Edits to a minibinder for a DUF3662 domain-containing protein

The target is a DUF3662 domain-containing protein from Chloroflexota, possibly represented here by a single domain.

Target sequence: MNPLNHLENQIERLVESPFKRLFKTRLHPADLAKALAAAMENRQRSDGQGGFIAPGVYQIALSEDDYQFLHQKSDLNEEIAALKRYLDGLLLETGGRTENGLRISIQPRSGLLRGQIEITNDQ

Starting binder sequence: NKIRRRLRLFRMVDYVFLLANEYLKYAKEMKKNPDKPDKEEIKAAIEIIEELIKILKILKKELKDSDHKKAVKKIEKIIDELEENLEDLKEMLK

Predicted structure:
């Protein structure tokens, strides 16, 4: 069995069970980090030298309810800075880079359900 | 694909670091205001920190054999911080 798959399942169980008990099904900053890392992984390209180039701009869209909850619970600028440090650390450890640095924004958008996270990148 | 596999490994490592730092912050807030959190919150935080330590120890083992000494050192440091705060939270339940 692939050991990375086993470990990912353990991490998922951690997020789903104890997180929900502590945060009562509301959006958590760790959910944003997970979505950003998935977007980076899925949208990277080879640089031809054993590394990769990832998107630099991540636009996070949340429901209005989730945006208000996150804004009430924390300073959005500090949360964005923490997410940027997370992605910078991932790039450093994996040998990836971005063309123009990292920019992360969080905005509300109508039509999204509570718990939905949509991430778009610049073209 | 070697690039995707490398991304996946360090995505997991850095995600667990993010979680660990969030729970260290949360534990420190509970200690600053010991009358504010109820016992259920403290028990939940203890449970989460215990599971984070288990996951970090597995990650440490996986990284030791693949020449990731900086990552191993970071893991050891954050395990120490988590264990220290875990003991403090357990004392708050007494």
């Amino acid at each position: 069995m692939n050991p990375l798959n086993h470990l990912e399942n353990q991490i998922e169980r951690l997020v789903e069970s104890p997180f929900k008990r502590l945060f009562k099904t509301r959006l958590h900053p760790a959910d944003l980090a997970k979505a950003l890392a998935a977007a980076m992984e899925n949208r990277q390209r080879s640089d031809g030298q054993g590394g990769f180039i990832a998107p630099g701009v991540y636009q996070i869209a949340l429901s209005e309810d989730d945006y208000q909850f996150l804004h009430q619970k924390s300073d959005l600028n500090e949360e964005i800075a923490a997410l940027k440090r997370y992605l910078d650390g991932l790039l450093l450890e994996t040998g990836g880079r971005t063309e123009n640095g990292l920019r992360i924004s969080i905005q509300p958008r109508s039509g999204l359900l509570r718990g939905q996270i949509e991430i778009t990148n610049d073209q | 694909n070697k690039i995707r596999r490398r991304l996946r490994l360090f995505r997991m490592v850095d995600y667990v670091f993010l979680l660990a730092n969030e729970y260290l912050k949360y534990a420190k807030e509970m200690k600053k205001n010991p009358d504010k959190p109820d016992k259920e919150e403290i028990k939940a935080a203890i449970e989460i920190i215990e599971e984070l330590i288990k996951i970090l120890k597995i990650l440490k083992k996986e990284l030791k054999d693949s020449d990731h000494k900086k990552a191993v050192k970071k893991i050891e440091k954050i395990i120490d911080e988590l264990e220290e705060n875990l003991e403090d939270l357990k004392e708050m339940l007494k």

Every structure described below, and every gain, loss or lack of change in binding, is computed rather than measured.

(1) The first mutant carries V13→E in binder helix 1. The starting design, which serves as the baseline, cannot be placed reliably on the target, so V13 has no assignable partners. The edit is predicted to impair binding and is discarded. The mutant's placement is equally uncertain, leaving no contacts to explain the result.

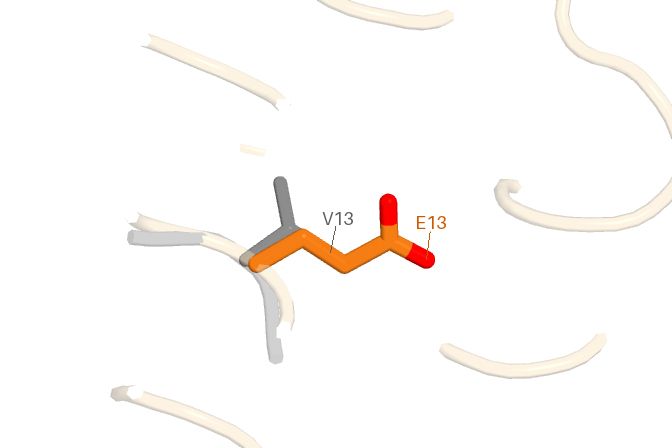
V13→E, with the old binder overlaid on the new pose and no target residue near enough to draw; close-ups show old side chains in gray, new ones in orange and target residues in blue. Each close-up shows one of several predicted models, with close polar atoms joined by dashes; the text counts only contacts that most of the models share.

(2) D14→F replaces an acidic residue of helix 1, likewise without known partners. This edit is predicted to be advantageous, and the mutant becomes the baseline. The binder now adopts a well-defined pose, with F14 against target Y86, G89, L90 and E93. An aromatic ring probably suits this largely nonpolar patch, where aspartate would be costly to bury and could be repelled by E93.

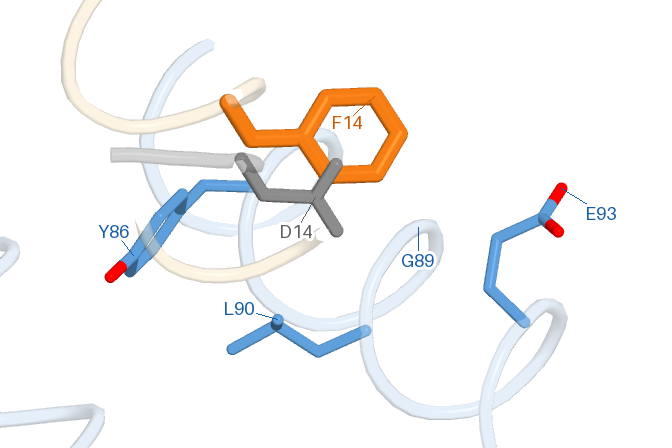
D14→F with target Y86, G89, L90 and E93.

(3) In helix 2, I58→Q alters a residue that rests against target L7. The edit is expected to enhance affinity and is carried forward. Q58 touches the same leucine, so the contacts do not account for the gain. Glutamine may simply suit a partly exposed site, offering both methylene groups and a polar tip.

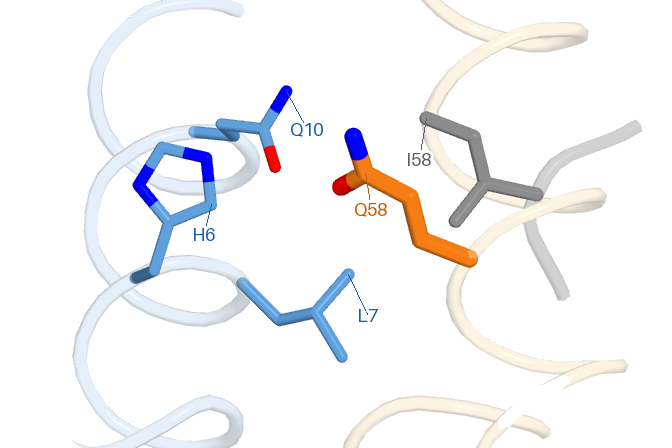
I58→Q with target H6, L7 and Q10.

(4) R8→E + L52→A changes both helices. Binder R8 touches target L4 and N5, hydrogen-bonds to N5 and forms a salt bridge with E8, while binder L52 lies against target L14. The pair is predicted to be severely damaging and is dropped. The mutant no longer has a reliable pose. A glutamate facing target E8 would turn attraction into repulsion, and alanine would leave L14 less covered; either could be responsible.

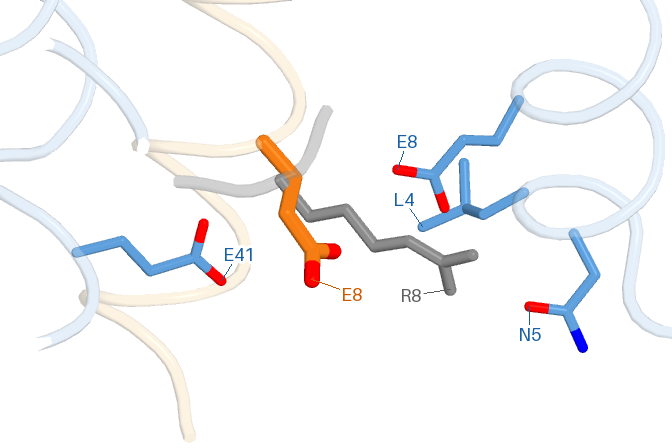
R8→E, overlaid on the baseline pose, with target L4, N5, E8 and E41.

(5) The next mutant is L7→N + E41→K. Binder L7, in helix 1, contacts target E41, Q44, F52 and T94, and binder E41, in helix 2, only grazes target L22. The combination is predicted to be tolerated, and the baseline stays. N7 keeps only T94, whereas K41 reaches target L22 and F23. Binder R11 also loses its salt bridge to target E8. New packing by the lysine may offset the losses, so asparagine alone is not shown to be harmless.

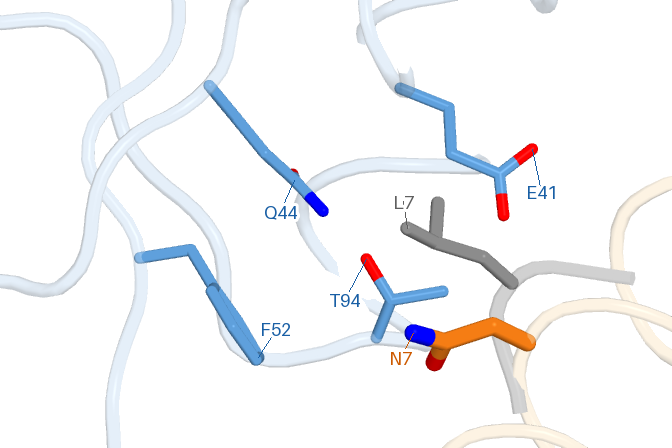
L7→N with target E41, Q44, F52 and T94.

(6) Y23→W + E62→W introduces a tryptophan into each helix. Binder Y23 sits against target F19, L22 and F23, and binder E62 against target P3 and L4. A reduction in affinity is expected, and neither edit is kept. The tryptophans retain these partners without adding any, while binder R8 loses its packing with target N5 and binder F14 with target L90. The extra bulk may nudge helix 1 out of position.

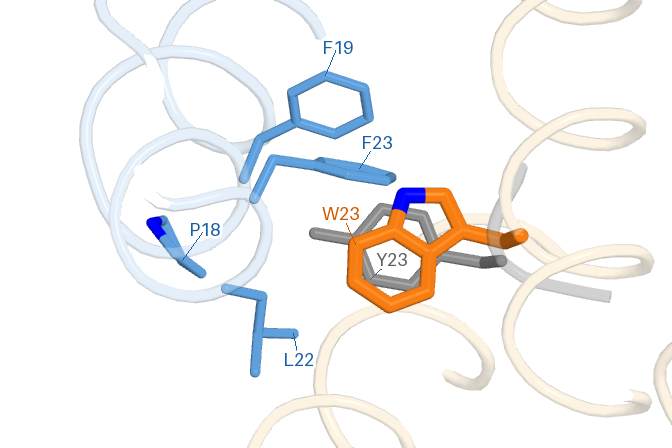
Y23→W with target P18, F19, L22 and F23.

(7) L18→V + L19→I edits neighbors in helix 1, of which L18 touches target Y86 and L19 touches target V15 and F19. Predicted binding is essentially unchanged, so the baseline is retained. V18 contacts A30 instead of Y86, and I19 keeps only V15. Both remain aliphatic and no larger than before, which probably lets this nonpolar surface accommodate them.

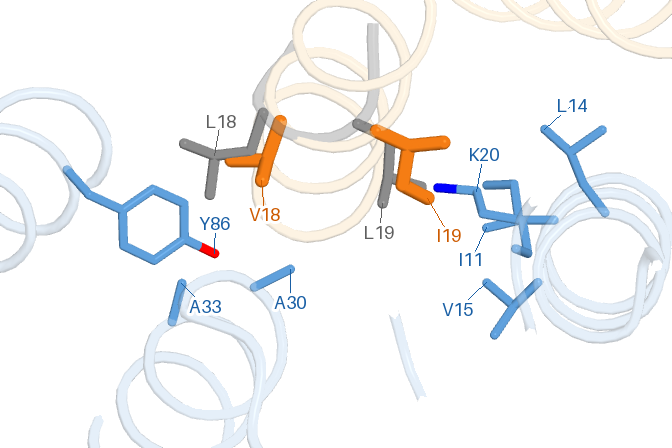
L18→V + L19→I with nearby target residues including V15, A30 and Y86.

(8) I55→D alters a helix 2 residue nestled against target Q10 and I11. It is predicted to impair binding greatly and is set aside. No dependable pose remains. The likely cause is a charge placed where nonpolar packing against I11 is needed, perhaps compounded by aspartate's poor tendency to form helices.

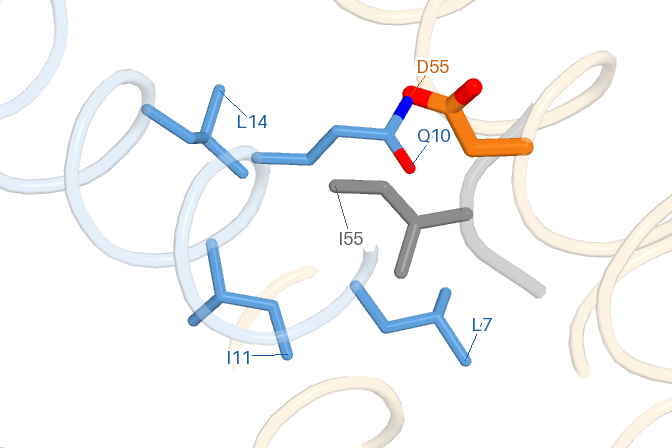
I55→D, overlaid on the baseline pose, with target L7, Q10, I11 and L14.

(9) In V16→A + Y23→E, both in helix 1, the valine contacts target I11 and the tyrosine covers target F19, L22 and F23. The pair is predicted to be damaging and is not adopted. A16 has no persistent partner, and E23 exchanges the nonpolar cluster for a salt bridge with target R21. Binder L19 also loses target F19, and binder I48 loses target P18. An exposed ion pair seems to be poor compensation for this packing, though the two edits cannot be separated.

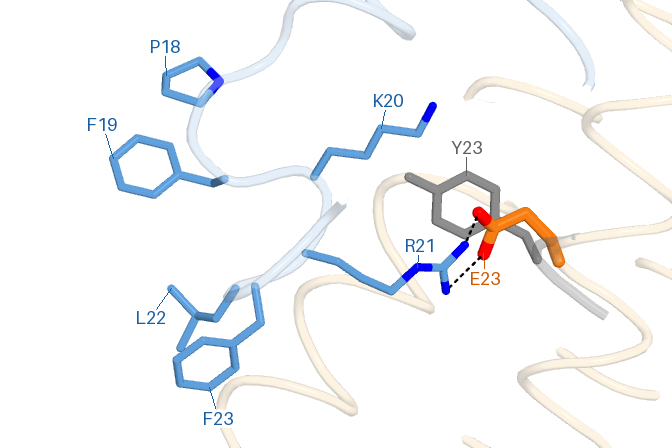
Y23→E with target P18, F19, K20, R21, L22 and F23.

(10) R11→K concerns a helix 1 arginine that forms salt bridges with target E8 and E41 and touches A37. The edit is predicted to be tolerated but is not carried forward. K11 keeps the bridge to E41, loses the one to E8, and lies against target Y86 and L90. Nearby contacts rearrange, with binder R6 gaining a bridge to target E93. Retaining the positive charge may be what matters most here.

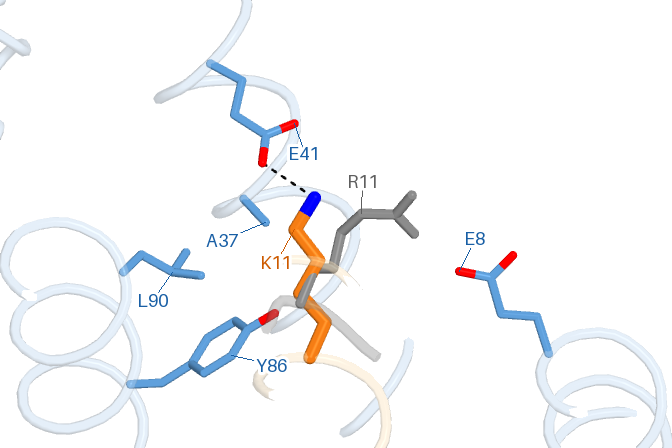
R11→K with target E8, A37, E41, Y86 and L90.

(11) L63→A shortens a helix 2 residue that makes no lasting contact with the target. Binding is predicted to improve, and this mutant becomes the baseline. A63 is also out of contact, so any effect is presumably indirect, perhaps through the way the binder's helices settle together. Binder R11 gains packing with target E41 and L90, and binder E22 with target F19, while binder Y23 loses target F19 and F23 and binder R5 loses target L4.

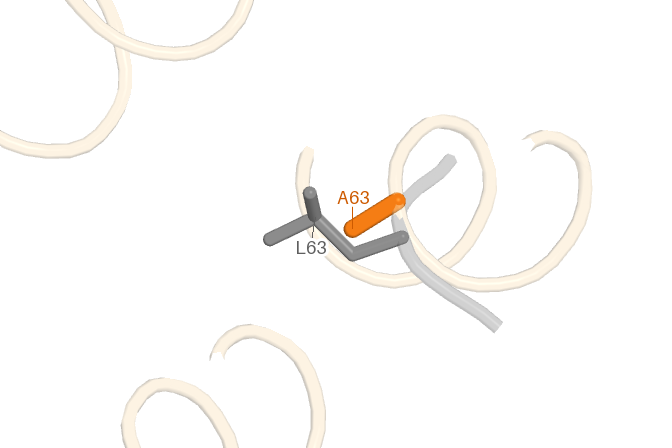
L63→A, with no target residue near enough to draw.

(12) F10→M + M12→L edits helix 1, where F10 lies against target E93 and T94, and M12 against target L4, L7, E8 and I11. The pair is expected to enhance affinity greatly, and both edits enter the baseline. M10 keeps the same partners, and L12 keeps only E8 and I11. The new contacts arise elsewhere: binder R5 with target L4, binder L7 with target M40, and binder R8 with target E41. A flexible methionine and a compact leucine may let the helix seat more closely, but neither can be credited alone.

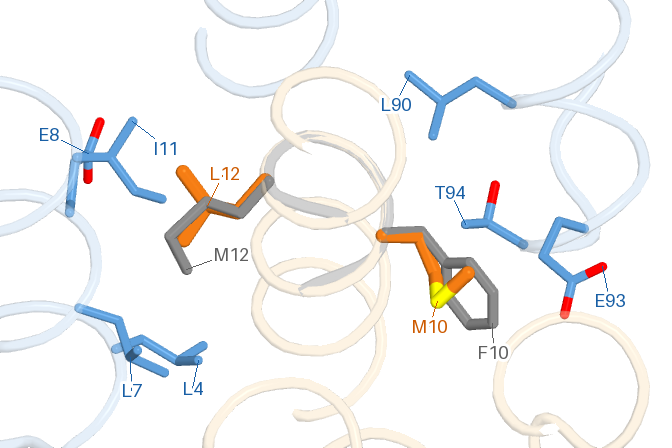
F10→M + M12→L with target L4, L7, E8, I11, L90, E93 and T94.

(13) L18→F enlarges a helix 1 residue that now touches target A30 and Y86. The edit is predicted to be strongly damaging, and leucine stays. F18 reaches target P29, A33, A82, L83 and Y86, but binder E22 ends up near the like-charged target E79, even as binder K25 pairs with it. Farther along the helix, binder R4 loses its salt bridge to target E41. Since valine was tolerated in mutant 7, the ring is probably too large and displaces the helix: more local contact need not mean a better overall fit.

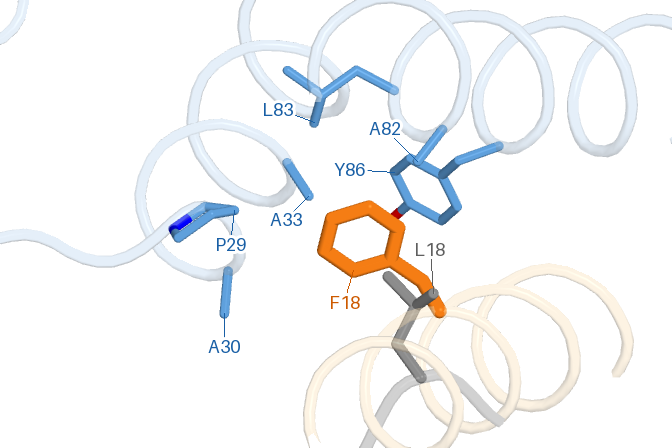
L18→F with target P29, A30, A33, A82, L83 and Y86.

(14) R4→W + R6→K lies near the start of helix 1. Binder R4 forms a salt bridge with target E41 and a hydrogen bond with N42, and binder R6 hydrogen-bonds to the backbone of target T94. A large drop in affinity is expected, and the mutant is discarded. W4 rests against E41 and Q44 without those polar bonds, and K6 only brushes T94. Binder R8 also loses its contact with target E41. Together, the edits probably remove polar anchoring that tryptophan's surface cannot replace.

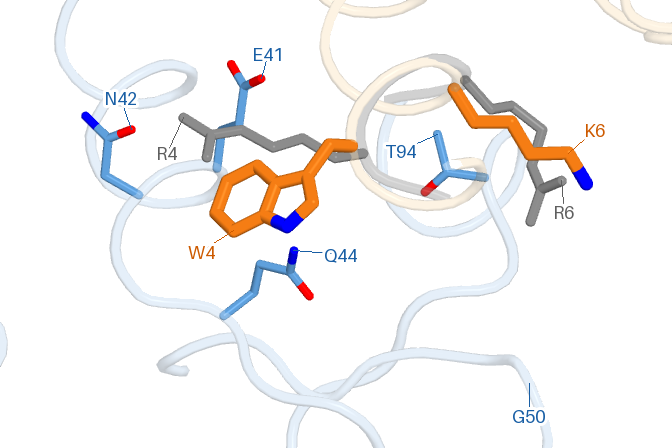
R4→W + R6→K with target E41, N42, Q44, G50 and T94.

(15) I48→V + E51→M edits helix 2, where I48 contacts target L14, P18 and L22, and E51 contacts target L14. The combination is predicted to be advantageous and becomes the baseline. V48 trades L22 for F19, M51 extends across target R13, L14 and P18, and binder L7 gains target Q44. Methionine plausibly covers this mostly nonpolar surface better than glutamate, although the valine may contribute too.

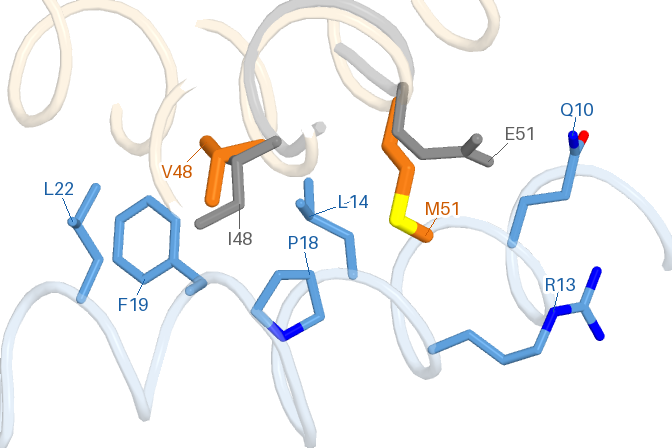
I48→V + E51→M with target Q10, R13, L14, P18, F19 and L22.

(16) Y15→F removes the hydroxyl from a helix 1 tyrosine that touches target I11, V15, A30 and K34 and makes a backbone hydrogen bond with Y86. The edit is predicted to impair binding, so tyrosine is retained. F15 preserves the packing, but the hydrogen bond disappears, as do the contacts of binder L7 with target Q44 and binder V48 with target L14. The hydroxyl may help to position the binder, perhaps indirectly.

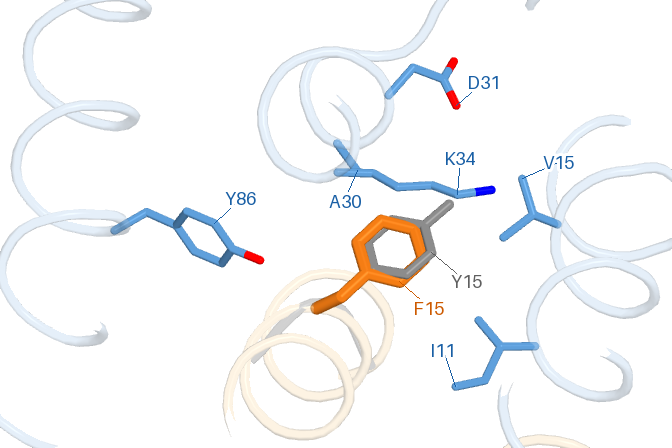
Y15→F with target I11, V15, A30, D31, K34 and Y86.

(17) L7→M + Q58→E changes one residue in each helix. Binder L7 sits among target M40, E41, Q44, F52 and L90, while binder Q58 touches target L7 and now hydrogen-bonds to Q10. The pair is expected to reduce affinity sharply and is dropped. M7 contacts only E41, F52 and T94, E58 shifts its hydrogen bond to target H6, and binder R4 loses its salt bridge to target E41. A poorer fit at position 7 or the new charge at 58 could be responsible; the tolerance of asparagine in mutant 5, on an earlier baseline, cautions against blaming position 7 alone.

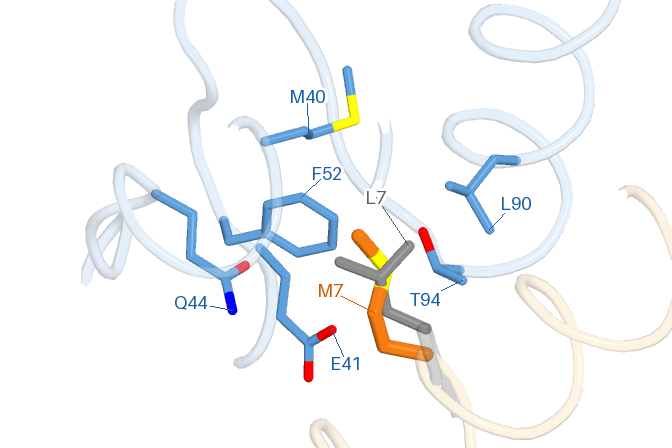
L7→M with target M40, E41, Q44, F52, L90 and T94.

(18) Y26→K + D67→G pairs an edit in helix 1, where Y26 lies against target L22 and F23, with one in a loop, where D67 has no persistent target partner. The mutant is predicted to be tolerated, with no clear gain, and the baseline stands. K26 keeps both partners, G67 remains out of contact, and binder E22 loses target F19. Lysine's long aliphatic stem can probably stand in for the ring at this edge of the interface.

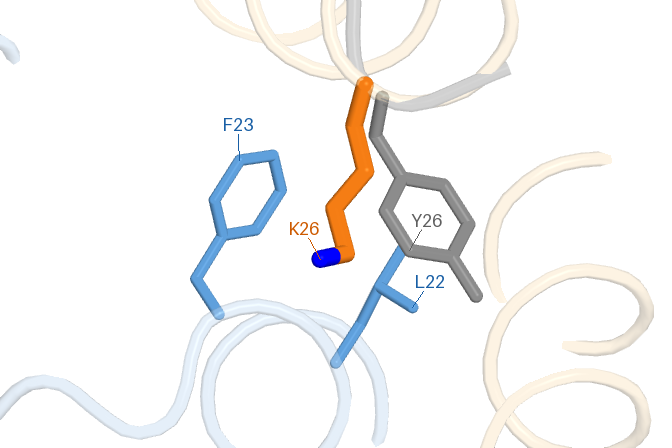
Y26→K with target L22 and F23.

The best design overall is mutant 15, which carries F10→M + M12→L + D14→F + I48→V + E51→M + I58→Q + L63→A. It has a well-defined modelled interface and is predicted to bind far better than the starting design.

Final binder sequence: NKIRRRLRLMRLVFYVFLLANEYLKYAKEMKKNPDKPDKEEIKAAIEVIEMLIKILKQLKKEAKDSDHKKAVKKIEKIIDELEENLEDLKEMLK

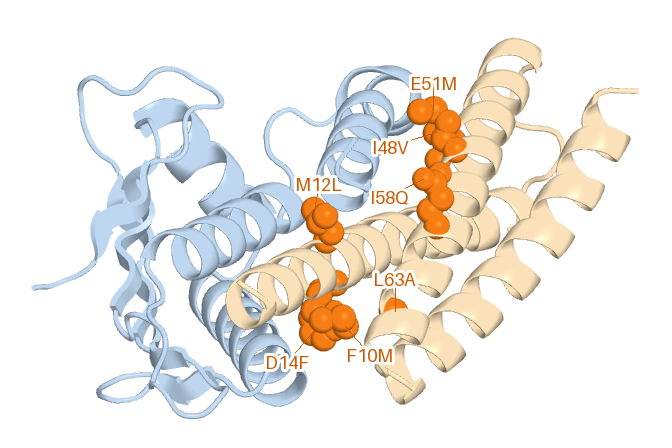
The final complex, with the target in pale blue, the binder in pale orange and side chains that differ from the start as orange spheres.

For this target, the predictions favor two helices presenting a nonpolar face with polar anchors. On binder helix 1, they favor an aromatic residue at 14 against target Y86 and L90, tyrosine at 15, and modest aliphatic residues at 18 and 19. The best design also uses L7 beside target M40 and F52, the M10 and L12 pair, and Y23 and Y26 over target L22 and F23. Positive side chains at binder positions 4, 8 and 11 complement target E8 and E41, with lysine an acceptable alternative at 11. On helix 2, the predictions favor nonpolar residues at 48, 51, 52 and 55 along target I11, L14 and P18, glutamine at 58, and alanine at 63, away from the interface.

The clearest edits to avoid are aspartate at binder position 55, phenylalanine at 15 or 18, and glutamate at 13. Evidence from paired edits, which is less certain, also argues against reversing the charge at 8, shortening 16 or 52, replacing the arginines at 4 and 6, placing tryptophan at 23 or 62 or glutamate at 23, and combining methionine at 7 with glutamate at 58.